Designing a minibinder for a Streptomyces primase/polymerase domain protein

The target is a Streptomyces protein containing a bifunctional DNA primase/polymerase N-terminal domain. Its site combines strands and loops, with aromatic, nonpolar and charged side chains.

Target sequence: MIRYNADWLVSRDPRPREIRETWMRDAPAMLRTGLHFEAVRLAVSVVGVVADSGERDAIEDAFRAAGIENAVIADPYGRWFYVLVPTGTAGEWDIPGIHVLAADHYLGVPAPHRADPPGTHWLLCPPQGEEDLADPAALRRLIAAACARVAAGPAGTPGGVNRAEGRTVGAEGVNLRAHPAT

Starting binder, 74 residues: MPVPVDLSEFGLDEILNLGNAKEVKIEVEPPDDNVVEVRVRIENEDGDITIYRLAFSRSSPDAPWELLEIEKLN

Computed backbone of the complex, before any changes:
Amino acid sequence: MIRYNADWLVSRDPRPREIRETWMRDAPAMLRTGLHFEAVRLAVSVVGVVADSGERDAIEDAFRAAGIENAVIADPYGRWFYVLVPTGTAGEWDIPGIHVLAADHYLGVPAPHRADPPGTHWLLCPPQGEEDLADPAALRRLIAAACARVAAGPAGTPGGVNRAEGRTVGAEGVNLRAHPAT
Amino acid sequence: MPVPVDLSEFGLDEILNLGNAKEVKIEVEPPDDNVVEVRVRIENEDGDITIYRLAFSRSSPDAPWELLEIEKLN
């Protein structure tokens, strides 16, 4: 009994055979974004702040509590989540520091059955239609909650104003800017 | 450790079909050991410039890199 198929995911891509062949080799396929979904890239740490945990069950619960029940991909290293969202999201997106893959871009999408590491996999089930895409408003609320916790949590001593490092508070991660190389 | 990234491991020639480009310039963001972002500037035969950003990740230093993102910047 197969609960997850890829028909909708590949339905508008010009190269559906290549995508399915890539999945048969157990590799993520590059799907064109902006046709019937876009993707918001989040640092795993953003969701971890809301979940107050790095454990998978807690992370999934944090997404679900925000109303995001499907359509989340995790990278092999555990650095990023890609949350699949409706087309048009990028044009309305006003949260600085959040990367959105939109028209004429490509995202590495794992085969629908790939739900576990190693490798790129579905953290939350692949979408079977537009109704399974994440609501951008729900995603914005999740990110806002993470930002609020970062601003409040280490409230002990220093104000949020950064001096030497020029840090930017963003949803992609706590330390988005690279330090100088050694 | 500032280990030089071996760009041949990523297969950029095949991913971006660089064999017909007049000029290619590659700029690597300072990498984490297991996360790499690459900016590739391609000049075509007719002088047009295309700039791509690619992102790769691997589960460990011994694991193969997986392509996550291709973004056309211009």

The binder's fourth strand, including residues 66 to 72, pairs its backbone with target Y106 and G108. Its third strand and nearby loops meet target P76, Y77 and R79. All structures and effects here come from computational prediction, not measurement.

Each design modifies the reference, the best binder so far. Residues are the binder's unless marked as the target's.

Problem 1. How does D32E/R53S/S59V, in two loops and the third strand, compare with the start?

Solution. Predicted binding is improved, and this becomes the reference. S53 gives up a hydrogen bond to target H99 but removes a positive charge near target R41, plausibly easing repulsion. E32 keeps the salt bridge to target R79, and V59 still touches target P76. The binder repositions, bringing I15 against target R15 and M30. No single substitution can take the credit.

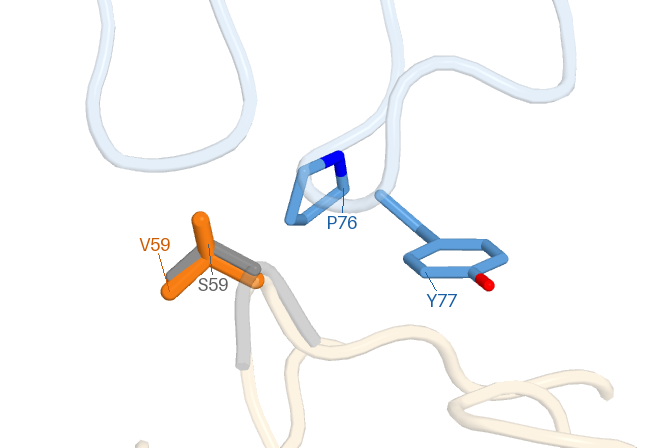
S59V beside target P76 and Y77, with the old side chain gray, the new one orange and target residues blue. In every panel, a dashed line is a polar contact in that particular model; only those that persist from model to model count as bonds in the text.

Problem 2. What follows from E32D/S57A/E66R/E71M?

Solution. The set is expected to reduce affinity. E66 fits among target P28, P76 and G119 and hydrogen-bonds to target T120, whereas arginine reaches only P28. A57 loses hydrogen bonds to target D75 and Y77. These losses may outweigh M71's added contacts with target H99 and L101.

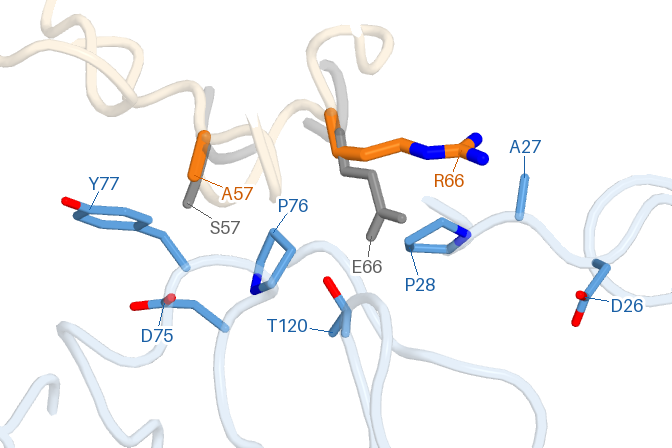
E66R and S57A near target P28, D75, P76, Y77 and T120.

Problem 3. How does D33N/V35F/L68Y/E69H fare?

Solution. Predicted binding is reduced. Y68 touches more of the target, adding P76, W80 and Y82, and F35 trades target Y77 for R79. However, H69 loses glutamate's salt bridge to target R41 and hydrogen bond to target H99. Losing that charge pair is a likely cost.

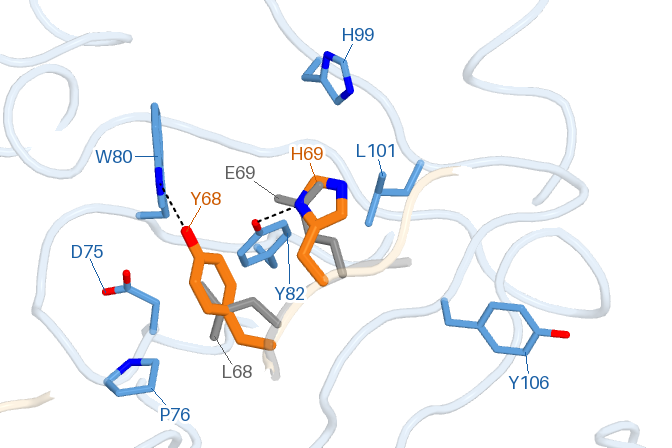
L68Y and E69H with target D75, P76, W80, Y82 and H99.

Problem 4. What does I15D/N34V/E69T do?

Solution. Expected affinity falls. In the first helix, D15 exchanges nonpolar packing for a salt bridge to target R15 and a hydrogen bond to target Y106. V34 still meets target Y77. Short, neutral T69 loses the bonds to target R41, Y82 and H99, again suggesting that glutamate's reach and charge matter.

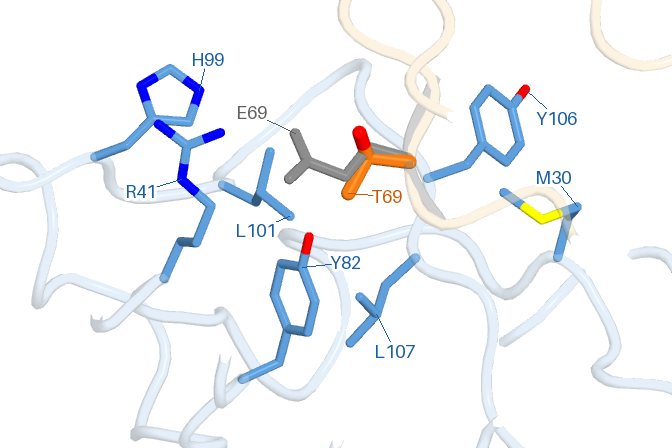
E69T near target R41, Y82, H99 and L101.

Problem 5. What is the effect of I15V/E32W/E66A/I70Y?

Solution. Predicted binding is greatly reduced, and the binder moves. V15 and A66 lose their hold on the target, while W32 trades the salt bridge to target R79 for contact with target W80. Y70 keeps isoleucine's partners, target M30 and Y106. Weakening several anchors together probably explains the large drop.

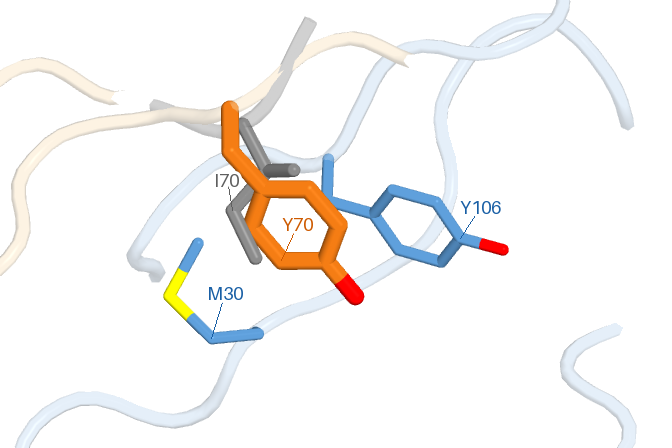
I70Y beside target M30 and Y106.

Problem 6. What happens with E66S/L67F/L68R, all in the fourth strand?

Solution. This design is expected to reduce affinity. F67 extends its packing from target M30 to Y106, L107 and G108, but S66 loses the hydrogen bonds to target T120. R68 bonds to target Y82 while placing a positive charge near target R41, which is probably unfavorable.

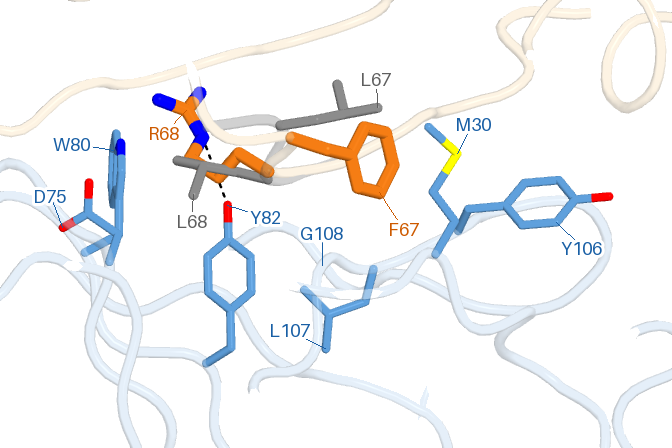
L68R and L67F among target M30, W80, Y82, Y106 and G108.

Problem 7. How does I15Q/S57A/V59A compare?

Solution. Predicted binding is essentially unchanged, so the reference stays. Q15 still lies against target Y106 and adds a hydrogen bond to the backbone of target M30. Both alanines touch target P76. The hydrogen bonds from S57 to target D75 and Y77 appear dispensable, at least in this combination.

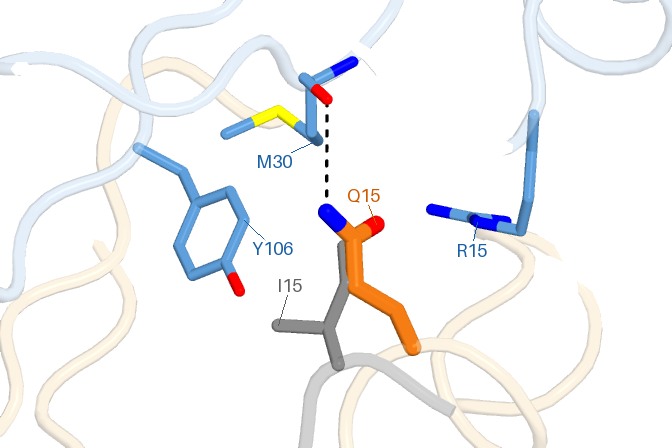
I15Q near target R15, M30 and Y106.

Problem 8. What results from R58W/V59A/I70V/E71N?

Solution. The combination is expected to enhance affinity and becomes the reference. N71 adds a hydrogen bond to target H99 while staying against target H105, a plausible gain. The smaller A59 and V70 keep their contacts, and W58, like arginine, only grazes target P76 and Y77. Elsewhere, D33 and the backbone of E32 engage target R79. The individual contributions cannot be separated.

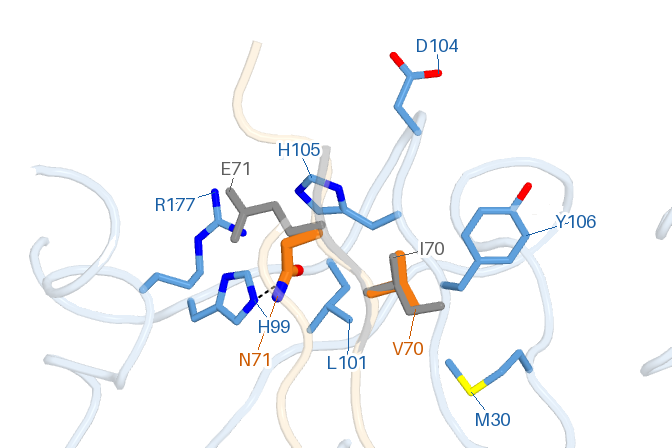
I70V and E71N with target M30, H99, H105 and Y106.

Problem 9. How does I15L/E32Q/E37R/E66F perform?

Solution. Predicted binding is reduced. L15 preserves its contacts, but Q32 releases target R79, and R37, in the second strand, brings like charge near target R41. F66 occupies glutamate's site without bonding to target T120, suggesting that filling this space is not enough.

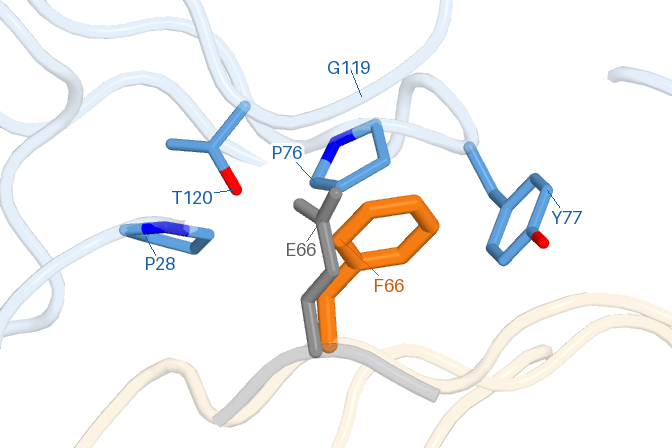
E66F among target P28, P76, G119 and T120.

Problem 10. What comes of E37R/L67Y/N71D/L73I?

Solution. Expected affinity drops sharply. R37 again approaches target R41, and L68 loses contact with target D75 and P76. Yet D71 hydrogen-bonds to target H99 and H105, Y67 retains target M30, and position 73 remains unengaged. Repulsion may contribute, but the contacts do not explain so large a loss.

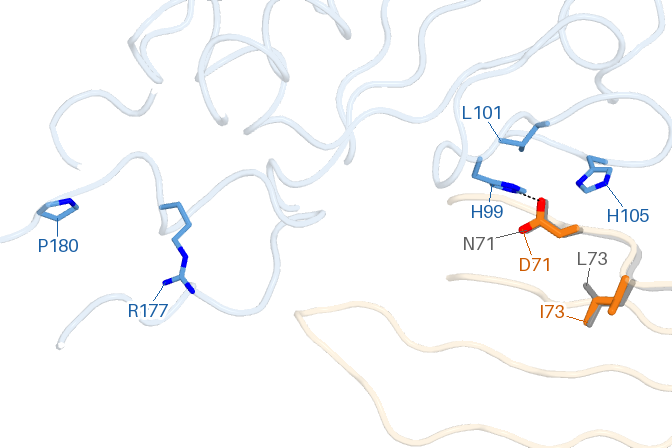
N71D and L73I near target H99, L101 and H105.

Problem 11. What does P31H/W58R/N71K do?

Solution. Predicted binding stays about the same, and the reference is kept. K71 loses the hydrogen bond to target H99 but finds the backbone of target V100, perhaps compensating. H31 makes no lasting contact and R58 remains peripheral, so tryptophan seems unnecessary there.

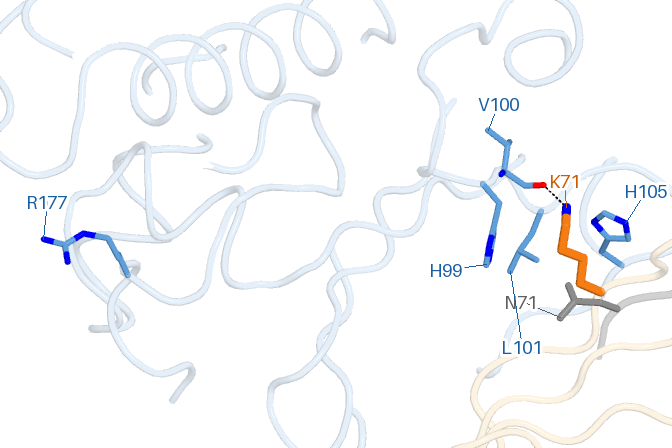
N71K with target H99, V100, L101 and H105.

Problem 12. How does E23I/E32D/N71K fare?

Solution. It is expected to reduce affinity. D32 adds a salt bridge to target R79, and position 23 stays off the interface. The binder resettles, however, and K71 now touches only target H105. Losing asparagine's hydrogen bond without a replacement may contribute.

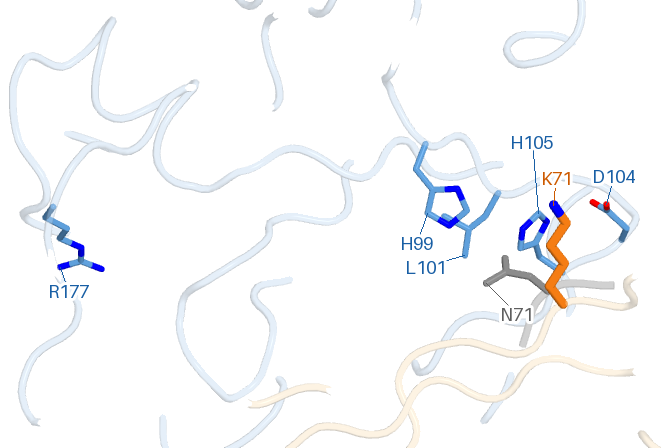
N71K near target H99, L101, D104 and H105.

Problem 13. What follows from E32M/D33P/N34Q/L67I?

Solution. Predicted binding is much reduced, with a changed placement. M32 touches target R79 without the backbone hydrogen bond, and P33 loses R79 and only brushes target Y77. Q34 and I67 retain their partners. Removing both acids and adding a rigid proline may make this loop a poorer match for the target arginine.

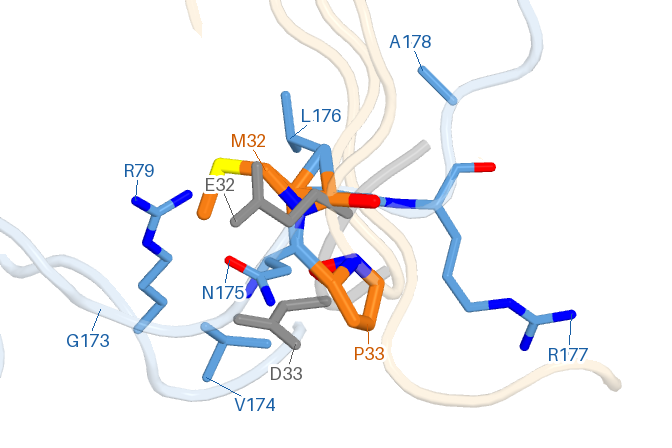
E32M and D33P near target R79 and R177.

Problem 14. What is the effect of I15Y/D33M/R39S/N71L?

Solution. A large loss of affinity is predicted. Y15 loses target R15, M33 leaves target Y77 and R79, and L71 cannot hydrogen-bond to target H99. Position 39 remains out of contact. The binder shifts and V70 separates from target M30, so the damage appears widely distributed.

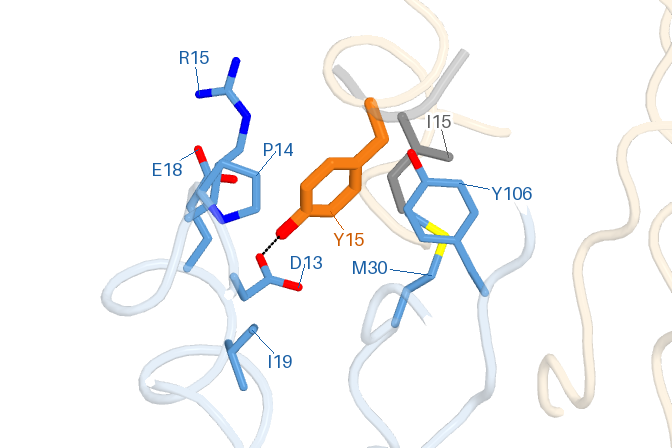
I15Y near target R15, M30 and Y106, with the old binder overlaid on the new pose.

Problem 15. How does E14R/P31H/N71K compare?

Solution. Predicted binding is reduced. R14 replaces a like-charge approach to target E18 with salt bridges to target D13 and E18, but sits near the positive target R15. I15 loses that arginine, H31 stays unengaged, and K71 touches only target H105. The new charge pairs seem insufficient to offset these changes.

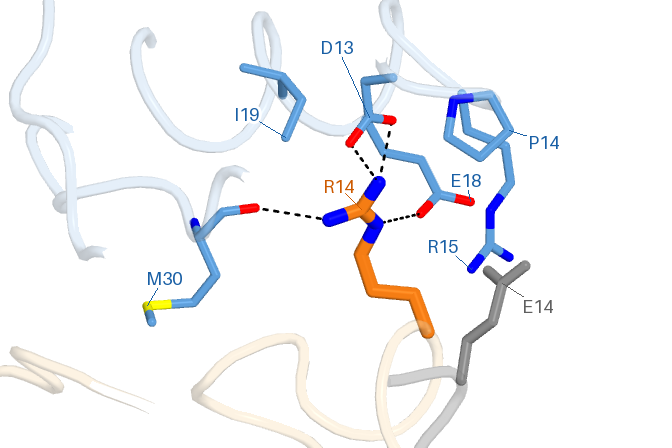
E14R among target D13, R15, E18 and M30.

Problem 16. What happens with V36Y/L67D/V70F?

Solution. Expected affinity is greatly reduced. D67 puts a charge against nonpolar target M30, while bulky F70 loses M30 but keeps target Y106. Y36 makes no lasting contact. The binder moves, and E32 and D33 lose contacts with target R79. A poor fit around the target methionine is a reasonable explanation.

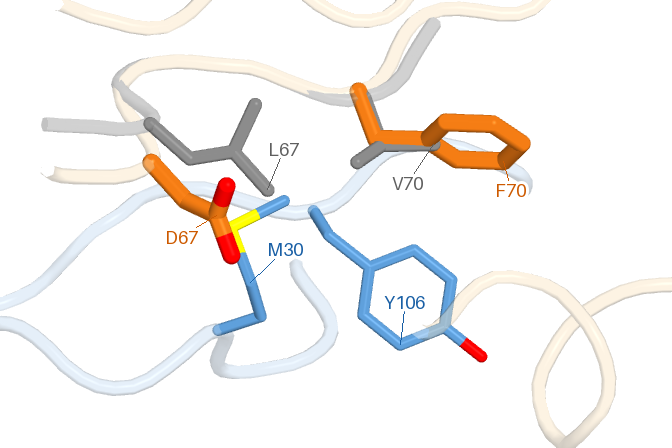
V70F and L67D beside target M30 and Y106.

The best binder overall is design 8, which carries D32E/R53S/R58W/S59A/I70V/E71N relative to the start. It has a confidently modelled interface and improved predicted binding.

Final sequence: MPVPVDLSEFGLDEILNLGNAKEVKIEVEPPEDNVVEVRVRIENEDGDITIYSLAFSWASPDAPWELLEVNKLN

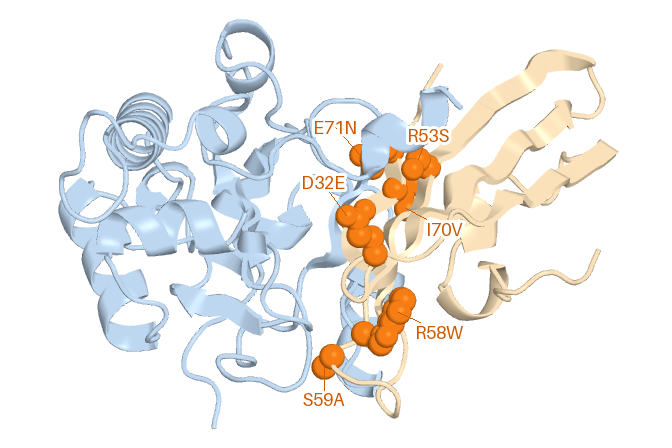
The final complex, with the target pale blue, the binder pale orange and side chains that differ from the start as orange spheres.

Because substitutions always come in groups, the preferences at each position are inferences. The predictions favor a fourth strand paired with target Y106 and G108, carrying glutamate at 66 for target T120 and at 69 for target R41, Y82 and H99. Moderately sized nonpolar side chains suit I15, L67 and V70 around target M30, and L68 beside target P76, although glutamine can be tolerated at 15. Asparagine at 71 suits target H99 and H105, while lysine gives mixed results. The favored loop keeps acidic E32 and D33 near target R79, and small side chains suffice at 57 and 59 against target P76.

The predictions disfavor positive charge near target R41, charge at 67, aromatic bulk at 70, and extra contacts gained at the expense of the glutamates at 66 and 69.